# Antibody Fv design review: a Ktedonobacterales helix-turn-helix protein

The target, a helix-turn-helix domain-containing protein from Ktedonobacterales: MSQRRSDVVLAPVMQSGDVPLLLLTITQAAQRLNVSRSLLYDLVLSGEMVSIKIKKARRIPVAELEAFIQKQLQGGKDDE

The starting Fv, with heavy chain (HC) and light chain (LC) each numbered sequentially: VH: EVQLVESGGGLVQPGGSLRLSCAASGYTLSKYGIHWVRQAPGKGLEWVGYNHADADVSNYNEKFKGRFTISSDKSKNTAYLQMNSLRAEDTAVYYCSRLRPLRGIAYWGQGTLVTVSS VL: DIQMTQSPSSLSASVGDRVTITCRASQAIGTNLAWYQQKPGKAPKLLIYSASRLQTGVPSRFSGSGSGTDFTLTISSLQPEDFATYYCQEDYSDAYTFGQGTKVEIK

Predicted complex (target, then binder):
Amino acid sequence: MSQRRSDVVLAPVMQSGDVPLLLLTITQAAQRLNVSRSLLYDLVLSGEMVSIKIKKARRIPVAELEAFIQKQLQGGKDDE
Amino acid sequence: EVQLVESGGGLVQPGGSLRLSCAASGYTLSKYGIHWVRQAPGKGLEWVGYNHADADVSNYNEKFKGRFTISSDKSKNTAYLQMNSLRAEDTAVYYCSRLRPLRGIAYWGQGTLVTVSS
Amino acid sequence: DIQMTQSPSSLSASVGDRVTITCRASQAIGTNLAWYQQKPGKAPKLLIYSASRLQTGVPSRFSGSGSGTDFTLTISSLQPEDFATYYCQEDYSDAYTFGQGTKVEIK
Repeated sequence: MSQRRSDVVLAPVMQSGDVPLLLLTITQAAQRLNVSRSLLYDLVLSGEMVSIKIKKARRIPVAELEAFIQKQLQGGKDDE
Repeated sequence: EVQLVESGGGLVQPGGSLRLSCAASGYTLSKYGIHWVRQAPGKGLEWVGYNHADADVSNYNEKFKGRFTISSDKSKNTAYLQMNSLRAEDTAVYYCSRLRPLRGIAYWGQGTLVTVSS
Repeated sequence: DIQMTQSPSSLSASVGDRVTITCRASQAIGTNLAWYQQKPGKAPKLLIYSASRLQTGVPSRFSGSGSGTDFTLTISSLQPEDFATYYCQEDYSDAYTFGQGTKVEIK
């Protein structure tokens, strides 16, 4: 029997109204990961977490949060 | 290797100002922010603040009531802690440090001593 | 802001003893907690991150446990080089609050 280990599916982040968000702000992403905003800035700006710029607004795809969590479950590597 | 080196500590009178520097090597300040932590003699560690040069974001311990400002100069790969209106209780060793996301603060400078005394 | 309370403030123990230090957060912080060791005149050294993960190069006699509000650092067999002060720190909020420290003295 194999155990499913890396399938992470996040509940949608909802604005006022019923349409789930596909892209998160830094603050929303930090809330979803349960971490500080400062830590999220380090993740994104170091390139450890993929983000998209739309004009000057930085956004994080929900799929990237899911991929990042899966990578952490497989044992991330330390900095040199 | 990642290294952080503080400088600029010294003796200053109450009400004075002092700017500390944190020279980073082995990475760029455009990737990771700098934390400042202080420790008064015989006391515990106290977080002072954080700045990320590229995000243009700073967060501060409210205890300092806007007296401290953290900034950086990417061209010199150096962070700064500007301290104004210094008081005797600001006497401490000041460390700069870098957090590894989700993996704690593994990189610390050696510290620089600030003494606020008449 | 989150308060972090360590206990005890100090303790004395013999080489070979099991030492336990606790840290309590004033609100739930998940596993967003780190432990540091500091020797006199030196910068702090990271021991444990994410409440229970051992930092590379730290001896396996050190371990961490807990989640939510209550956390524990354990040294399974105290060594002479473990004389130091130990700090917890929350990295959940943007305040990054440290505990007050626990001084461990070797008898």

All structures and binding effects described here were predicted by computation, and none was measured.

## 1. HC L99D and LC S93R

The first variant combined HC L99D in CDR-H3 with LC S93R in CDR-L3. HC L99 had rested against target L39, while LC S93 only grazed target S36.

It ranked far worse than its parent, the starting design, and could not be placed reliably on the target. An aspartate near hydrophobic L39 and acidic D42 of the target may have been unfavorable, but the substitutions were not tested separately.

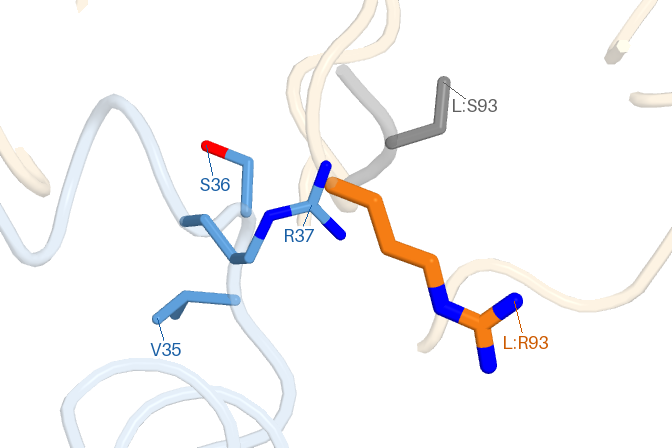
LC S93R (old side chain gray, new orange) is overlaid on the parent's pose beside target V35, S36 and R37 (blue). Only one of the repeated predictions is pictured each time, with dashes for its possible hydrogen bonds; the text goes by what most predictions agree on, which may be fewer bonds.

## 2. HC L102M

HC L102M replaced a CDR-H3 leucine that lay against target L39, F68 and Q72.

Predicted binding was essentially unchanged, and the parent was kept. Methionine retained target L39 and F68 and exchanged Q72 for V35, suggesting that either nonpolar side chain suited this patch.

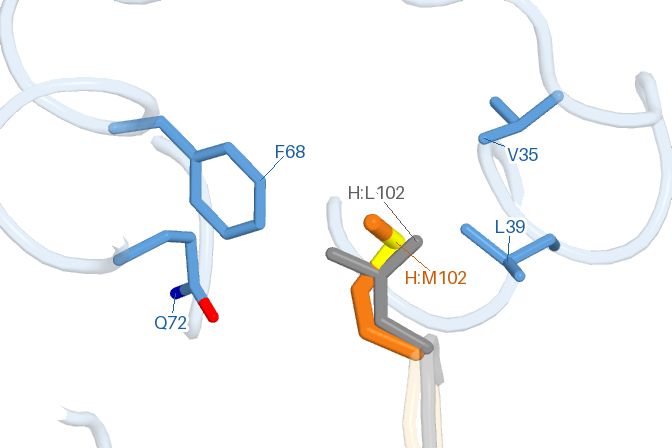
HC L102M is shown with target V35, L39, F68 and Q72.

## 3. LC S93N

LC S93N put a somewhat larger polar residue where serine had brushed target S36.

The variant ranked level with the parent and was not adopted. Asparagine was just as peripheral, which probably explained the tie. Elsewhere, HC R100 lost its salt bridge to target D78 at no evident cost.

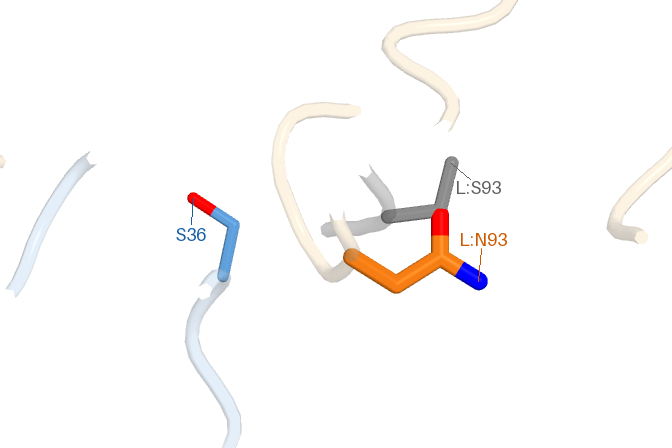
LC S93N is shown beside target S36.

## 4. HC Y50G and LC Y96F

HC Y50G removed a CDR-H2 tyrosine that packed against target S38 and D42, hydrogen-bonding to the backbone of S38 and to D42. LC Y96F took the hydroxyl from a CDR-L3 tyrosine that touched target S36 and S38 and hydrogen-bonded to S36.

Predicted binding was much weaker, with no dependable pose, so the parent stood. Stripping polar contacts from both tyrosines, and an entire ring from HC 50, probably left the start of the target helix poorly held.

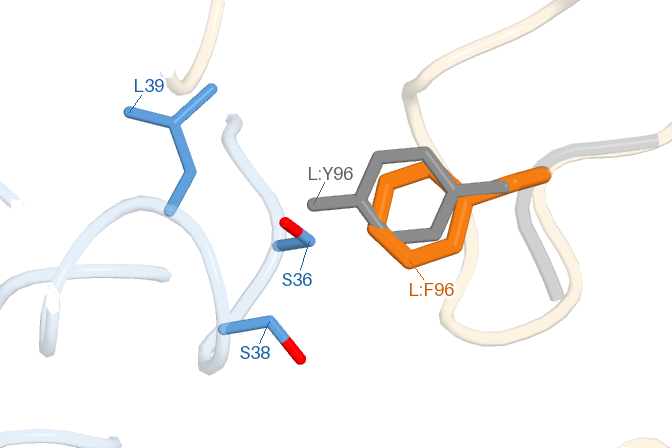
LC Y96F is overlaid on the parent's pose with target S36, S38 and L39.

## 5. HC H52Y and LC Y96F

This variant paired LC Y96F, again removing the hydroxyl near target S36, with HC H52Y in CDR-H2. The histidine had leaned on target L45.

The pair ranked worse and was dropped. Its placement was too uncertain to show whether the larger ring at HC 52 or the missing hydroxyl mattered more.

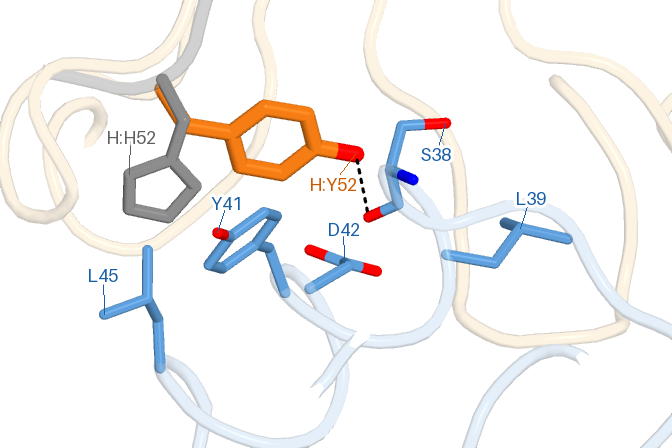
HC H52Y is shown with target S38, L39, Y41, D42 and L45.

## 6. LC T56S

LC T56S trimmed a methyl group from a CDR-L2 residue that had no consistent contact with the target.

The ranking hardly moved, and the parent remained. Serine just reached target E80, while HC R103 shifted its packing from target K77 to D78. The position was probably too marginal for so small a change to matter.

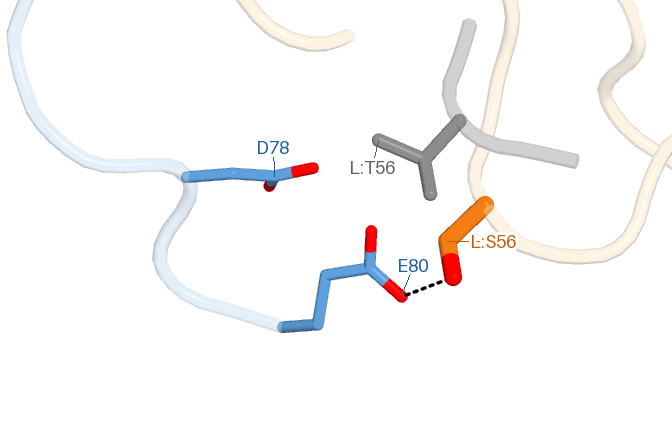
LC T56S is shown near target D78 and E80.

## 7. HC N59D and HC Y107G

HC N59D introduced a negative charge where a CDR-H2 asparagine had hydrogen-bonded to target S38. HC Y107G removed a CDR-H3 ring that skimmed target D79 and E80.

Weaker predicted binding ruled the variant out, and no trustworthy pose emerged. Aspartate lacks asparagine's side-chain donor, and glycine could have loosened CDR-H3, but neither explanation could be singled out.

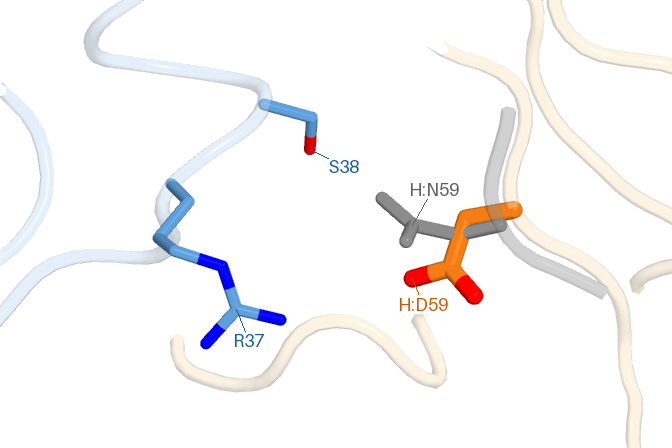
HC N59D is shown with target R37 and S38.

## 8. HC L99R

HC L99R placed a long, positively charged side chain where leucine had contacted target L39.

This variant ranked better and became the parent. Arginine kept the L39 contact, hydrogen-bonded to target S38 and formed a salt bridge with target D42. Its flexible stem apparently stood in for leucine while its tip reached polar partners. The gain came despite lost hydrogen bonds from HC N59 and LC D94 to target S38, and from LC N32 to the target N34 backbone.

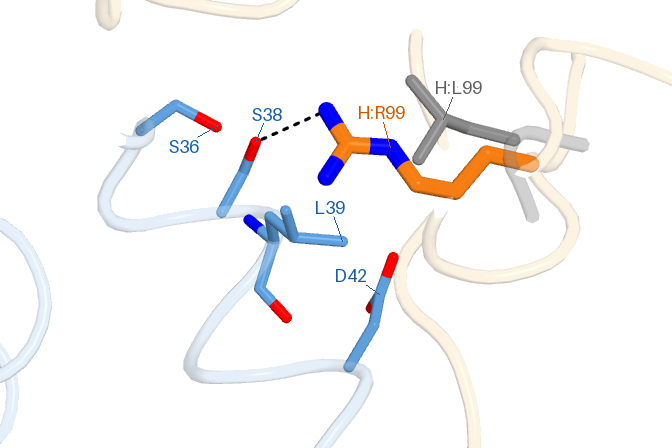
HC L99R is shown with target S36, S38, L39 and D42.

## 9. HC Y107H

HC Y107H exchanged the tyrosine, which in this parent rested on target E80, for a smaller, more polar ring.

The variant ranked far worse, lacked a credible pose and was discarded. The modest contact with target E80 did not explain so large a fall. Tyrosine may also have supported the base of CDR-H3, a role consistent with the decline in variant 7.

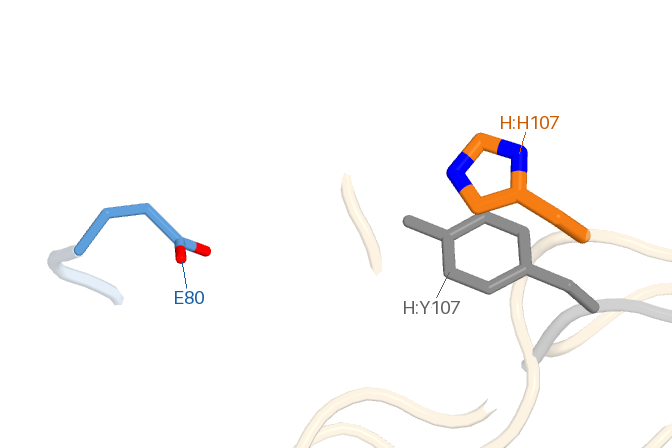
HC Y107H is shown beside target E80.

## 10. HC K31N

HC K31N changed a CDR-H1 lysine that touched target S46 and shared a backbone-to-backbone hydrogen bond with it.

Predicted binding held steady, leaving the parent in place. Asparagine preserved both interactions, so the backbone probably mattered more here than the charge.

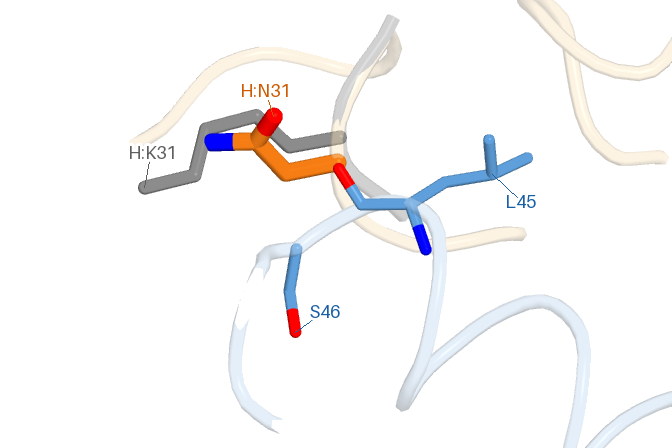
HC K31N is shown with target L45 and S46.

## 11. HC P101L

HC P101L replaced a CDR-H3 proline that sat against target D42 and L43.

Predicted binding was stronger, and the substitution was carried forward alongside HC R99. Leucine kept those contacts and extended to target E48, probably covering more of the surface around L43. HC R100 gained contact with target D79, and hydrogen bonds returned from LC N32 to the target N34 backbone and from LC Y96 to target S36.

HC R99 meanwhile lost its hydrogen bond to target S38 and its salt bridge to D42. Those particular bonds were evidently not required for a better ranking.

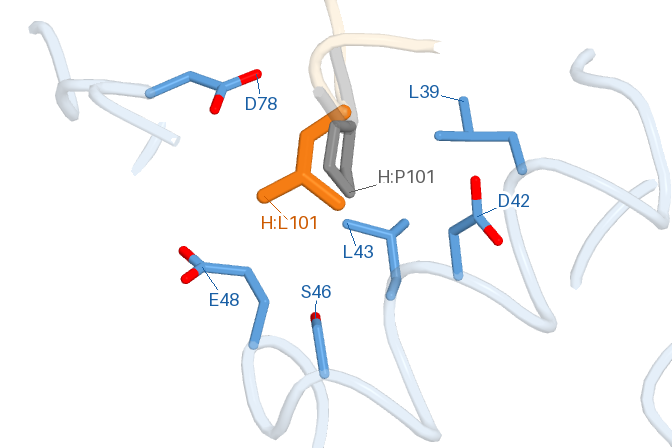
HC P101L is shown with target L39, D42, L43, S46, E48 and D78.

## 12. HC-independent substitution LC Y96F

LC Y96F was now made alone. In this parent, the tyrosine touched target S36 and hydrogen-bonded to both S36 and S38.

The two designs ranked about equally, and tyrosine stayed. Phenylalanine made only glancing contact with target S38, but HC R99 picked up hydrogen bonds to both serines, and HC D54 met target L45. The arginine may have compensated for the hydroxyl. Because variants 4 and 5 lacked that arginine, this result did not settle the cause of their declines.

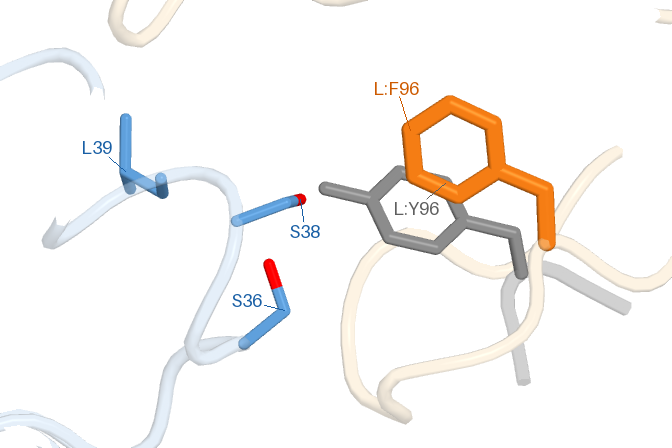
LC Y96F is shown with target S36, S38 and L39.

## 13. HC L101F and HC L102M

Neighboring CDR-H3 leucines were changed together by HC L101F and HC L102M. HC L101 had contacted target D42, L43 and E48, and HC L102 had contacted target L39, F68 and Q72.

The combination ranked worse and was set aside. Phenylalanine traded target D42 for S46, while methionine lost target Q72. Since HC L102M had been neutral in variant 2, the bulky ring was the likelier cause, although that earlier test used a different parent.

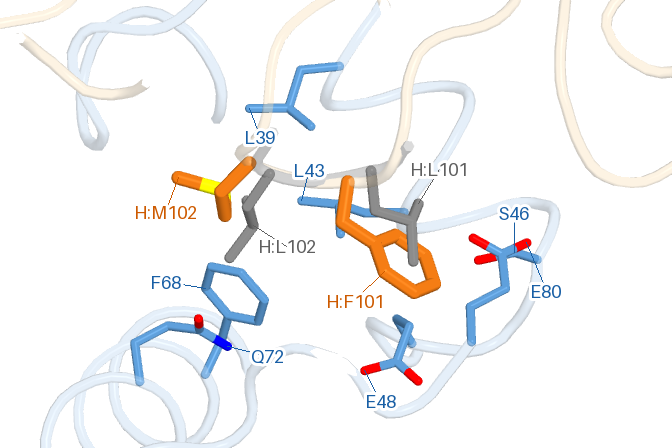
HC L101F and HC L102M are shown with target L39, L43, S46, E48, F68, Q72 and E80.

## 14. HC L102I and LC Y92R

HC L102I altered the branching of the leucine against target L39, F68 and Q72. LC Y92R replaced a CDR-L3 tyrosine that lay on target N34 and hydrogen-bonded through its backbone to that of target S36.

Together they gave stronger predicted binding, and both entered the new parent. Isoleucine kept only target F68, and HC R100 lost contact with target D79. LC R92 retained the tyrosine's interactions, added packing on target V35, and hydrogen-bonded to target N34 and the V35 backbone. A long hydrogen-bond donor plausibly suited this target loop, but neither substitution was tested alone.

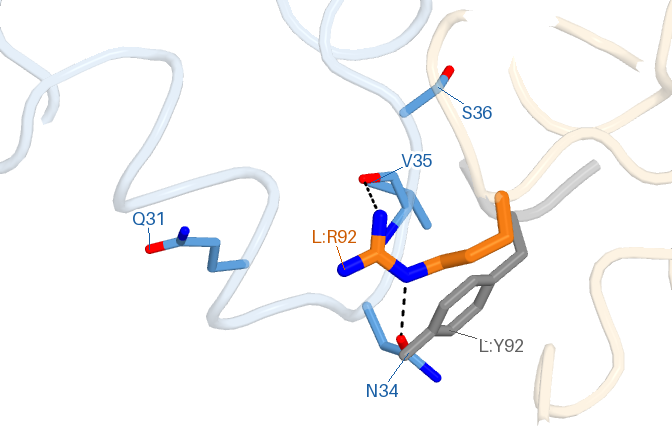
LC Y92R is shown with target Q31, N34, V35 and S36.

## 15. HC I102M

HC I102M put methionine in place of the isoleucine that contacted target F68.

No clear difference in ranking followed, so isoleucine was retained. Methionine reached target L39 and L43 as well as F68, yet the broader contact brought no predicted advantage. As in variant 2, the position seemed tolerant of different aliphatic shapes.

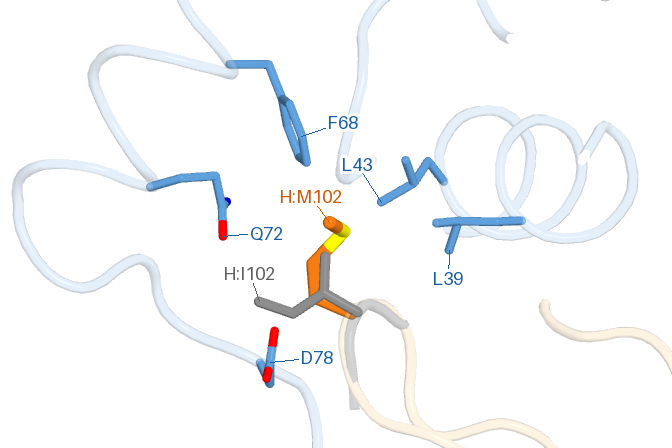
HC I102M is shown with target L39, L43, F68, Q72 and D78.

## 16. HC R99H

HC R99H substituted a short, largely neutral ring for the arginine that rested on target L39.

Predicted binding became much weaker, and the parent was kept. Histidine had no persistent target contact, and LC Y96 lost its hydrogen bond to target S38. HC I102 gained contact with target L39, and hydrogen bonds formed from HC N59 to target S38 and from HC R103 to the target K77 backbone, but these did not compensate. Histidine probably offered neither leucine's nonpolar surface nor arginine's reach and charge.

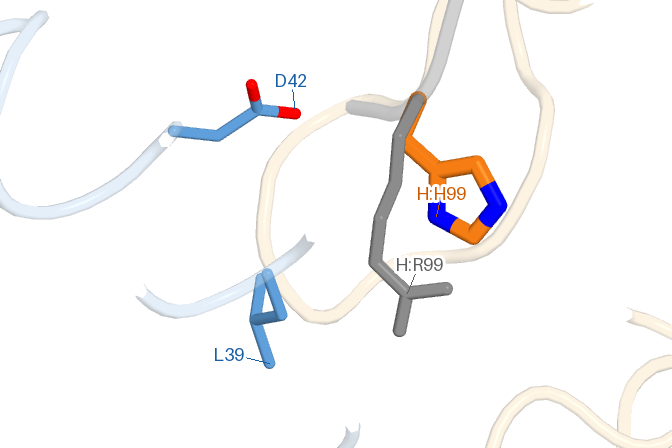
HC R99H is shown with target L39 and D42.

## 17. HC D54E

HC D54E lengthened an acidic CDR-H2 side chain that had only skirted target L45.

The result was a tie in ranking, and aspartate stayed. Glutamate packed more fully against target L45, while HC R98 lost a salt bridge to target D79. These changes may have offset each other, or both may have mattered little.

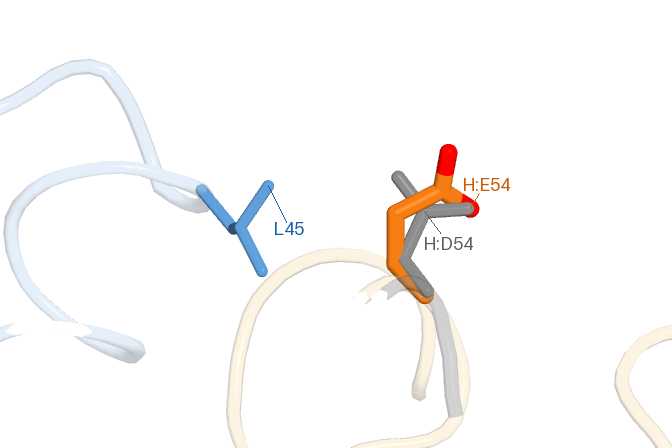
HC D54E is shown beside target L45.

## 18. HC R99Y

HC R99Y introduced a large aromatic side chain in place of the arginine against target L39.

It ranked far worse and was rejected. Tyrosine still touched target L39, but salt bridges from HC R98 to target D79 and from LC D94 to target R37 disappeared, as did packing between HC L101 and target D42. New contacts linked HC N59 to target S38, HC I102 to target L43 and LC D91 to target L39. Touching L39 was therefore not enough, and the rigid, uncharged ring may have unsettled the surrounding interface.

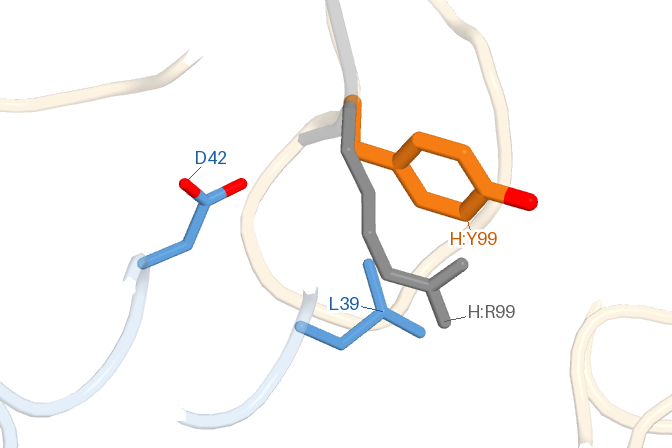
HC R99Y is shown with target L39 and D42.

## The best design and what the predictions favor

Variant 14 was the best overall, carrying HC L99R, HC P101L, HC L102I and LC Y92R. It ranked far better than the starting design, and its predicted interface was of moderate confidence.

Its sequences: VH: EVQLVESGGGLVQPGGSLRLSCAASGYTLSKYGIHWVRQAPGKGLEWVGYNHADADVSNYNEKFKGRFTISSDKSKNTAYLQMNSLRAEDTAVYYCSRRRLIRGIAYWGQGTLVTVSS VL: DIQMTQSPSSLSASVGDRVTITCRASQAIGTNLAWYQQKPGKAPKLLIYSASRLQTGVPSRFSGSGSGTDFTLTISSLQPEDFATYYCQEDRSDAYTFGQGTKVEIK

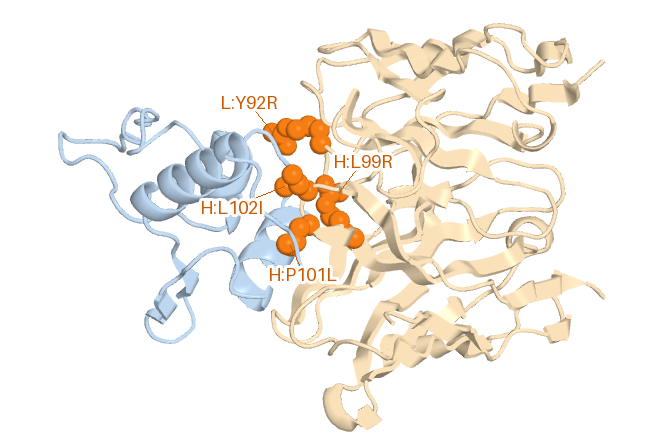
The final complex is shown with the target in pale blue, the binder in pale orange and the substituted side chains as orange spheres.

The predictions favored a CDR-H3 that matched the mixed nonpolar and acidic surface around target L39, D42 and L43. Arginine did best at HC 99, suggesting a need for a flexible side chain with a positive tip. Leucine improved on proline at HC 101, while HC 102 accepted leucine, isoleucine or methionine against target F68. HC R98, R100 and R103 met the acidic target tail at D78 to E80, although individual salt bridges there could be lost without penalty.

The target's N34 to S38 stretch appeared to favor hydrogen-bond partners. LC R92, adopted together with HC I102, engaged target N34 to S36, LC D94 paired with target R37, and LC Y96 bonded to both target serines, though its hydroxyl was dispensable in one parent. Along the target helix, HC Y50 and the HC G33 backbone held D42, while HC H52, A55 and V57 covered Y41. Conservative or small polar changes at HC 31, HC 54, LC 56 and LC 93 made little difference.

The clearest substitutions to avoid were histidine or tyrosine at HC 99 and histidine at HC 107. The predictions also argued for caution with HC L99D, Y50G, H52Y, N59D, Y107G and L101F and with LC S93R, each of which appeared only in a paired variant that ranked worse.